The target is Endonuclease III.

Target sequence: MSLLNLSKHLLKECDDCINRFETYRKEDKDPDFFQDVKPHAYQIDELLQEWEQLVRKWIQEKRPKYVHPSQVDSLLESMKQFIVQSYYKGTSKKRFLKSIHSSKYTLETIIQAIKEVGDEHA

Starting nanobody, numbered sequentially along its chain: EVQLVESGGGLVQPGGSLTLSCAASGFTIRNYDMAWYRQAPGKKRELVAGILTRGFTLYMDSVKGRFTISRDNAKNSVYLQMNSLRAEDTAVYYCATDDDDITSGDSVWGQGTLVTVSS

Structure prediction before any mutation:
């Protein structure tokens, strides 16, 4: 899967996390970590590992102006955490949403930079 | 026999630190996902932190930045480093594993260790 398509997929997962959080809260659901949360966490972790390899290589090769390795580090850490948090009704909504919106901004910045570099004007 | 034994609980002041240990016997933790749970009086048992076989660590929002889960394969043990403790962290803490290969898919749990944060 391309870096662009993976980044869009992760952006969709951010929205899915918001929806999941609202669903679990509305329905008063209690997830099972090993049966419900873990399989999803592993699925997204596979996507994150592929995305990480591609985005770090792309940053090294294309040197995009507004995308830095520290943003990749922050996104990887945040996304792993809020995916799990999205299952739990006790999660602080304010901090949860702030973390997701920050990650979406990073992904949107990367997507835009991919399109600009792909125009071959560097 | 497959066992998990928690230790390191005790009485600590707010803002203090404590390290919990979970020693495994009867299996090698290297290949298993491990988690810490806690149960305060009158409350449901809740996930605190998890550590997956690929080193992927997960934390509940209430403990993120204060607690650290880690694994020592040589000592066959999992740890929970708890910093900046608060009264709401008072609970019995349990270590558990996803045991797809150990038993018939049932989770394995320890007996628990009590953490009391005086306020």

All structures and binding outcomes here are computed predictions, and none has been measured.

## Variant 1

The mutations D98->Q + D101->R both lie in the binder's CDR3. In the starting design, our first baseline, D98 rests against target F34 and forms a salt bridge with target K38, while D101 has no lasting contact with the target.

Predicted binding is essentially unchanged, so the baseline stays. Q98 still meets target F34 and trades the salt bridge for a hydrogen bond to target Q35, and R101 finds no steady partner. One polar interaction may be compensating for another.

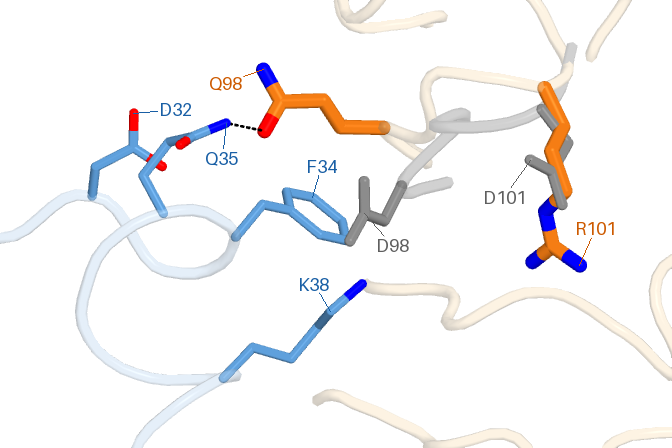
D98->Q + D101->R, with old side chains in gray, new ones in orange, and target D32, F34, Q35 and K38 in blue. In every panel, a dashed line is a polar contact in that particular model; the description keeps to bonds found in a majority of the models.

## Variant 2

F56->W changes a CDR2 residue whose phenyl ring lies against A41, D45 and K80, all in helices of the target.

Predicted binding is much stronger, and this variant becomes the baseline. W56 keeps those neighbours and adds target Y42. Nearby, binder L52 reaches target F33, and binder Y59 gains a backbone hydrogen bond with target Q85. The larger indole probably fills the space between the helices more completely. Note that even charged residues such as lysine offer carbon atoms for a ring to cover.

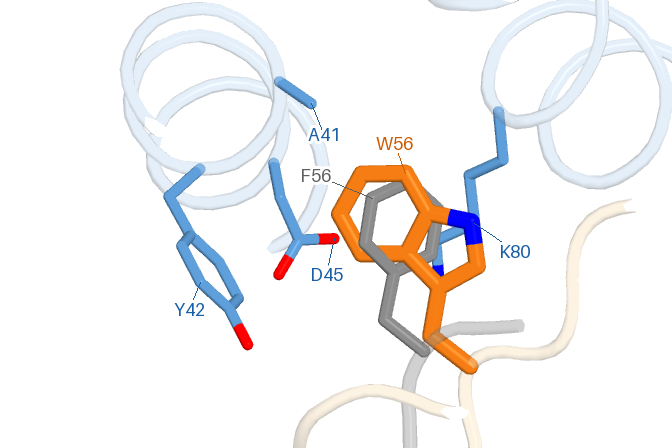
F56->W beside target A41, Y42, D45 and K80.

## Variant 3

L58->F + D98->Q pairs a CDR2 mutation with one in CDR3. L58 touches the hydrophobic target residues F33 and V84, and D98 contacts target F34 and K38.

The pair gives stronger predicted binding, and both mutations join W56 in the baseline. F58 has the same partners as the leucine. Q98 stays on target F34, with a backbone hydrogen bond to K38 replacing the salt bridge, and binder A96 also meets F34. A flat ring may cover the hydrophobic patch better than leucine does, although neither mutation is tested alone.

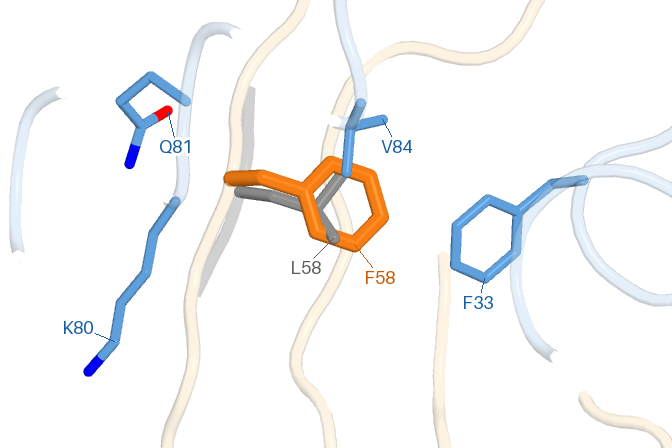
L58->F with target F33, K80, Q81 and V84.

## Variant 4

D100->T + G105->S alters CDR3, where D100 makes no persistent target contact and G105 only grazes target Q35.

There is no clear change in predicted binding, and neither mutation is kept. T100 and S105 engage the target as little as the old residues do, which probably explains why they matter so little.

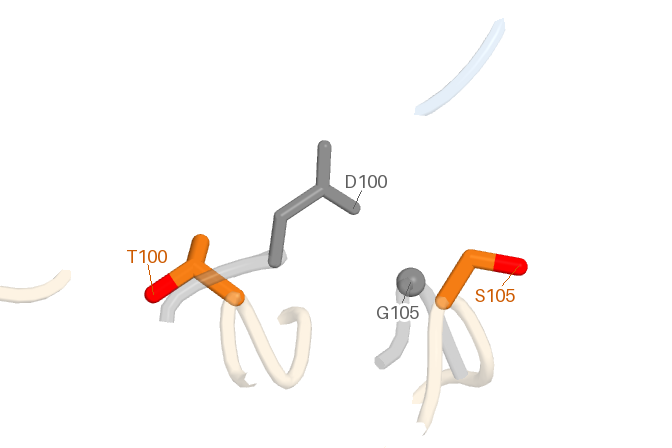
D100->T + G105->S, with no target residue close enough to be drawn.

## Variant 5

Consider D33->F + Y59->T. Binder D33, in CDR1, sits against target K38 and Y42, forming a salt bridge with the first and a hydrogen bond with the second. Y59, in CDR2, makes backbone hydrogen bonds with target Q81 and Q85.

Predicted binding weakens, and the baseline holds. The new phenylalanine touches target F33, F34 and K38 but makes neither of the aspartate's polar interactions, and binder T53 also loses its hydrogen bond to target Y42. T59 keeps only the bond to Q81. The added packing apparently cannot repay these losses, though either mutation could be responsible.

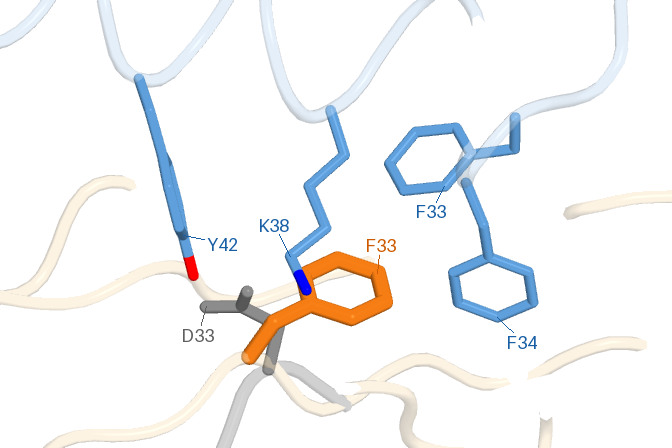
Binder D33->F among target F33, F34, K38 and Y42.

## Variant 6

F58->L + Y59->W changes adjacent CDR2 residues. F58 covers target F33 and V84, while Y59 has its backbone bonds with target Q81 and Q85.

This variant is predicted to bind more weakly and is dropped. L58 reaches the same partners with a smaller side chain, and W59 leans on Q81 without either hydrogen bond. Both changes may contribute. A side chain substitution can disturb backbone bonds, presumably by shifting the main chain.

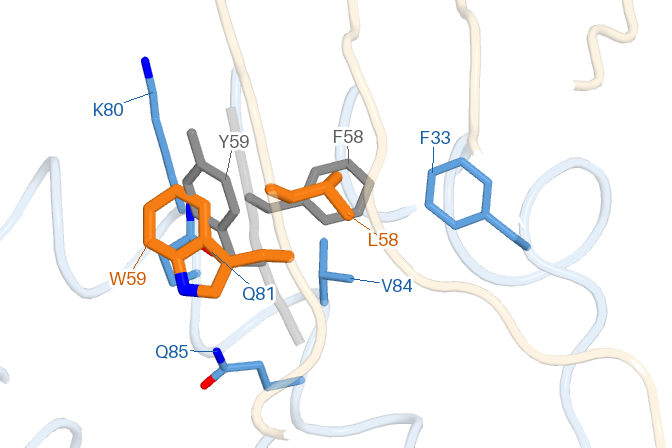
F58->L + Y59->W near target F33, K80, Q81, V84 and Q85.

## Variant 7

In W56->F + F58->N, two CDR2 aromatics change together. In the current baseline, W56 contacts target A41, D45, K80 and I83 and donates a hydrogen bond to the K80 backbone. F58 lies on target F33 and V84.

Predicted binding is far weaker, so both original rings stay. F56 retains only D45 and K80, and N58 only V84. Phenylalanine lacks the indole NH, and asparagine is small and polar, so the likely cost is a hydrogen bond together with hydrophobic burial at both sites.

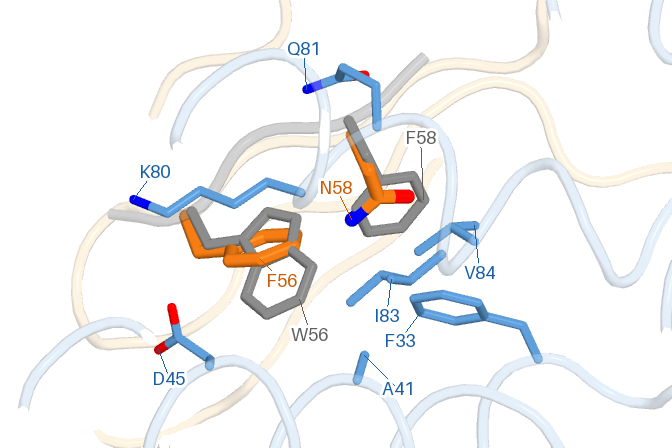
W56->F + F58->N with target F33, A41, D45, K80, I83 and V84.

## Variant 8

F58->W + Y59->D replaces the ring over target F33 and V84, along with the tyrosine whose backbone bonds involve target Q81 and Q85.

The result is weaker predicted binding, and the baseline is retained. W58 adds a contact with Q81, and D59 preserves both backbone bonds, so the local contacts do not explain the decline. Elsewhere, binder L52 leaves target F33 and binder K64 leaves target Q81, which may reflect a less comfortable overall fit.

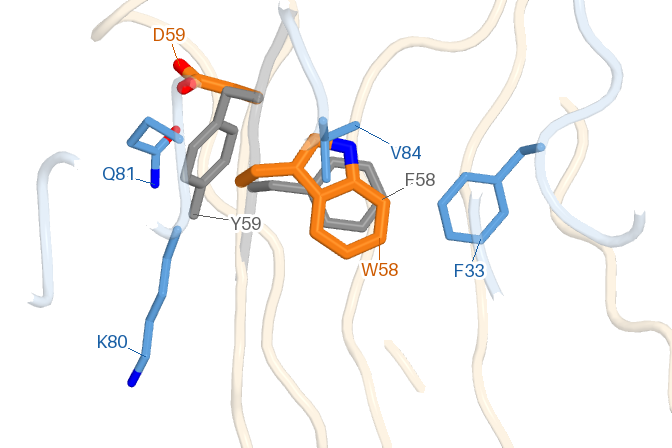
F58->W + Y59->D beside target F33, K80, Q81 and V84.

## Variant 9

L52->Y + F58->Y puts tyrosine at two CDR2 positions that both touch target F33, with F58 also touching V84.

Predicted binding becomes much weaker, and the variant is set aside. The binder cannot be placed reliably on the target, so there are no new contacts to interpret. Extra bulk and hydroxyl groups might be hard to accommodate around one hydrophobic residue, but that is conjecture.

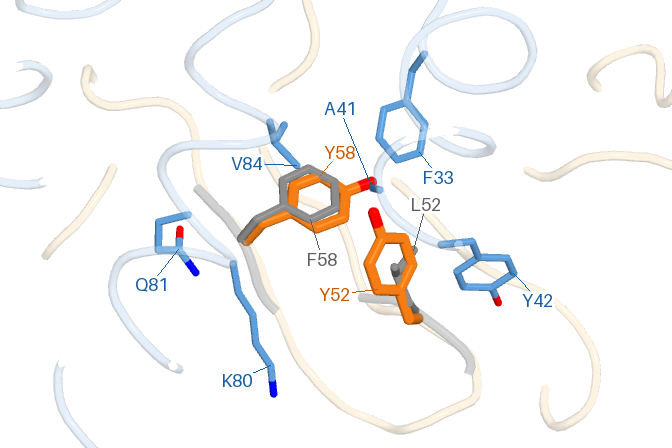
L52->Y + F58->Y with target F33, A41, Y42, K80, Q81 and V84.

## Variant 10

D33->Y replaces only the CDR1 aspartate, which pairs with target K38 and hydrogen bonds to target Y42.

On its own, this mutation weakens predicted binding, and D33 stays. The tyrosine touches target F33 but gives up both K38 and Y42, and binder T53 again loses its bond to Y42. Together with variant 5, this suggests that the site suits a compact polar group that supports hydrogen bonding around Y42.

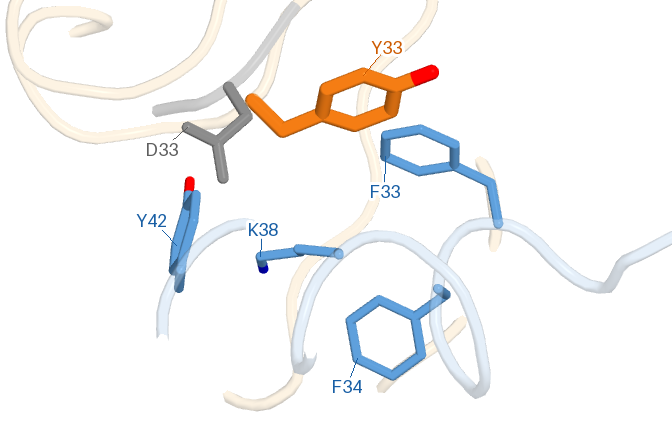
Binder D33->Y among target F33, F34, K38 and Y42.

## Variant 11

T53->R + T57->I replaces two CDR2 threonines. T53 hydrogen bonds to target Y42, and T57 makes a backbone hydrogen bond with target Q81.

Predicted binding is stronger, and both mutations enter the baseline. R53 lies against Y42 as well as hydrogen bonding to it, despite approaching the like charge of target K38. I57 preserves the backbone bond. Binder W56 now also reaches target L48 and V84, while binder R54 loses its salt bridge to target D45. Improved packing plausibly outweighs the electrostatic costs, but the gain cannot be assigned to either mutation.

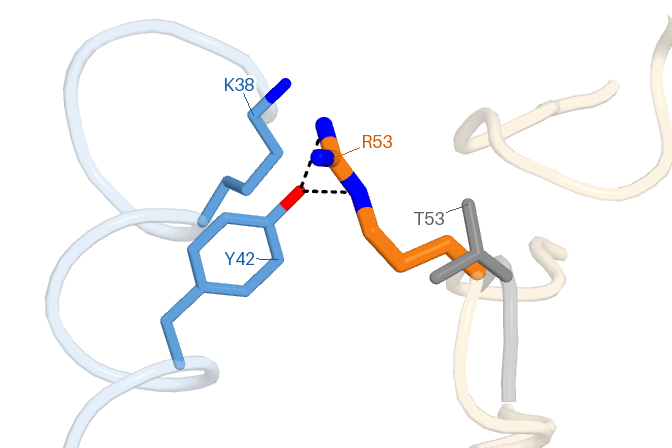
T53->R next to target K38 and Y42.

## Variant 12

Next comes W56->M + Q98->G. W56 is now surrounded by target A41, I44, D45, L48, K80, I83 and V84, and bonds to the K80 backbone. Q98 touches target F34 and hydrogen bonds with K38.

Weaker predicted binding leaves the baseline in place. M56 holds on to A41, D45, K80 and I83 but loses the other contacts and the hydrogen bond, while G98 scarcely reaches F34. Flexible, hydrophobic methionine seems only a partial substitute for the indole, and removing the glutamine side chain may add to the loss.

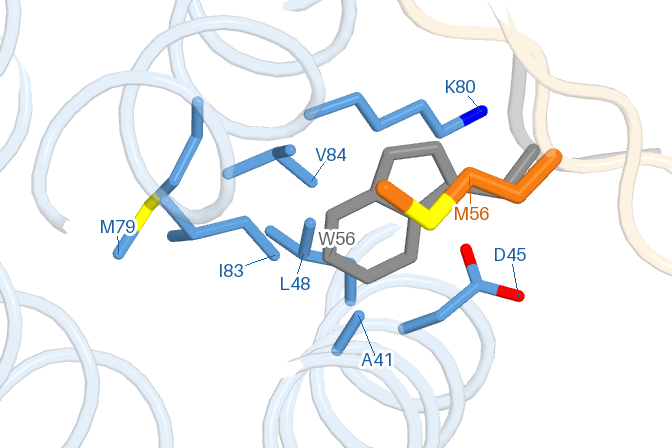
W56->M amid target A41, D45, L48, K80, I83 and V84.

## Variant 13

W56->K exchanges the indole, seated between the target helices that carry A41 and K80, for a flexible, positively charged chain.

Binding is predicted to be far weaker, and W56 is retained. K56 contacts only target K80, though it still bonds to that residue's backbone. Binder Y59 also loses its bonds with target Q81 and Q85. The hydrogen bond at position 56 thus appears insufficient without a broad nonpolar surface to fill the pocket.

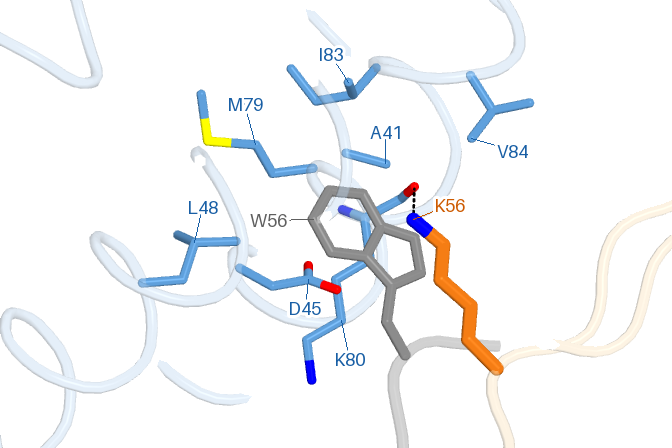
W56->K amid target A41, D45, L48, K80, I83 and V84.

## Variant 14

D33->S + W56->L shortens two binder side chains: the aspartate that engages target K38 and Y42, and the tryptophan in the pocket between the helices.

Predicted binding is much weaker, so neither is carried forward. S33 keeps a hydrogen bond to Y42 but loses K38, and L56 touches only target D45 and K80. A new salt bridge from binder R53 to target E46 does not make up the difference. An underfilled pocket is a likely cause, although the serine's share is unknown.

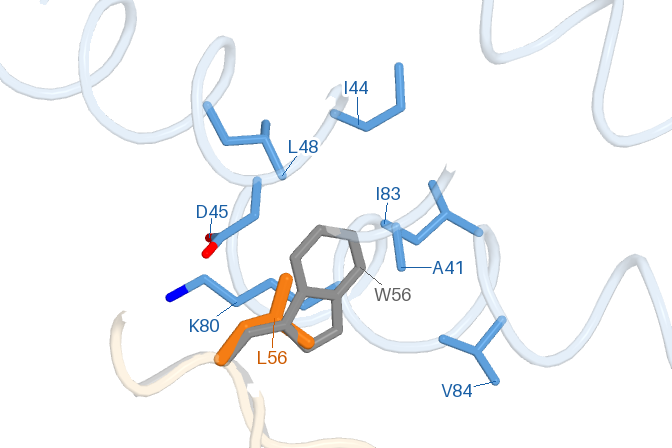
W56->L with target A41, I44, D45, L48, K80, I83 and V84.

## Variant 15

F58->L + S107->M changes the ring on target F33 and V84 and a CDR3 serine that just brushes target F34.

Here predicted binding weakens sharply, and the baseline stands. L58 keeps both partners and M107 settles against F34, but binder W56 loses target I83 and V84. F58 may help to seat the tryptophan. This reading agrees with the decline in variant 6, but in both cases leucine arrives with a second mutation.

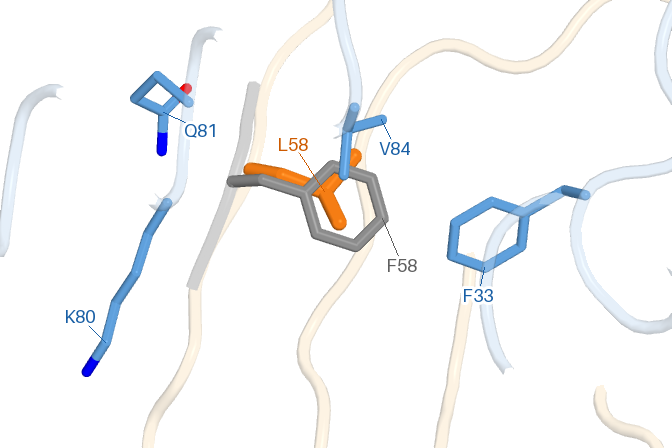
F58->L near target F33, K80, Q81 and V84.

## Variant 16

W56->P + I57->A alters the residue that fills the target pocket and its neighbour, which makes a backbone hydrogen bond with target Q81.

The variant shows far weaker predicted binding and is discarded. A57 keeps the backbone bond, but P56 touches only target K80. Binder L52, R53 and R54 also lose interactions with target F33, Y42 and E46, respectively. Proline is small and restricts the backbone, so it probably both empties the pocket and distorts CDR2.

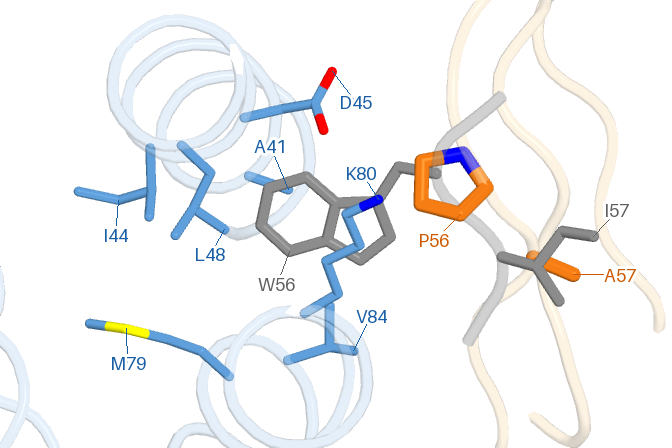
W56->P + I57->A with target A41, I44, D45, L48, K80 and V84.

## Variant 17

D33->N + R54->K changes two binder residues that form salt bridges. D33 pairs with target K38 and also hydrogen bonds to Y42, while R54 pairs with target E46.

Predicted binding stays about level, and the baseline is kept. N33 loses the salt bridge but still touches K38 and bonds to Y42. K54 maintains the E46 pairing and adds contact with target Q49. Size and hydrogen bonding may therefore matter more than charge at position 33, unless the lysine masks a loss.

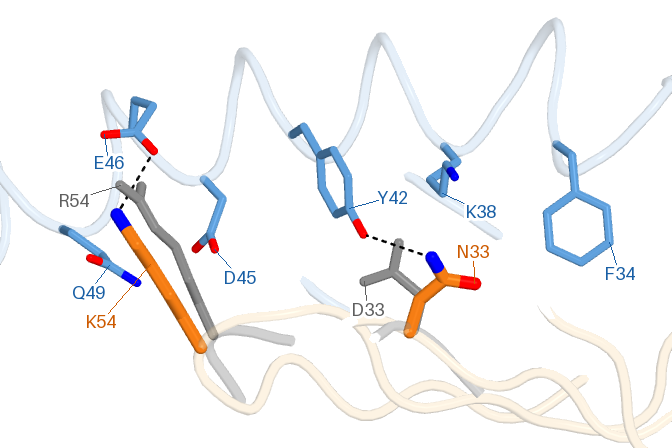
D33->N + R54->K with target F34, K38, Y42, D45, E46 and Q49.

## The resulting design

The best design is variant 11, which carries T53->R + F56->W + T57->I + L58->F + D98->Q. Its predicted binding is much stronger than that of the starting nanobody, and its interface is modelled with confidence.

Final sequence: EVQLVESGGGLVQPGGSLTLSCAASGFTIRNYDMAWYRQAPGKKRELVAGILRRGWIFYMDSVKGRFTISRDNAKNSVYLQMNSLRAEDTAVYYCATQDDDITSGDSVWGQGTLVTVSS

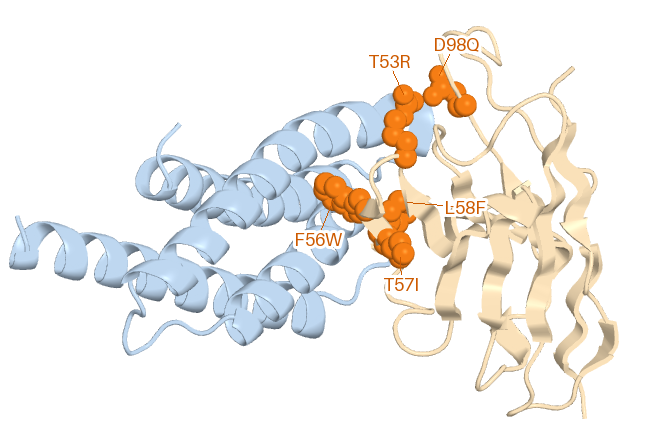
The whole final complex, with the target in pale blue, the binder in pale orange, and side chains that differ from the start as orange spheres.

## What the predictions favor

CDR2 carries much of the interface, and the clearest preference is for tryptophan at binder position 56. It fills the pocket lined by target A41, I44, L48, I83 and V84 and bonds to the K80 backbone. Beside it, the predictions favor phenylalanine at 58 and leucine at 52 against target F33, and tyrosine at 59, although that evidence comes from paired mutations. Arginine at 53, lying on target Y42, and isoleucine at 57 are favored together.

Around this core, binder position 33 suits a compact polar residue, aspartate or apparently asparagine, facing target K38 and Y42. Glutamine at 98 fits against target F34 and K38, with no demonstrated benefit of its own. The binder framework supplies contacts that no variant tests, including L47 and M60 on target Y88 and salt bridges from K44 to target D30 and from D61 to target R95.

The predictions disfavor smaller or charged residues at binder position 56, aromatic rings at 33, and tyrosines at 52 and 58 together. Mutations at the outlying CDR3 positions 100, 101 and 105 bring no evident gain. Overall, they favor a binder that fills the target's hydrophobic sites with well-fitted aromatic rings while preserving the surrounding hydrogen bonds.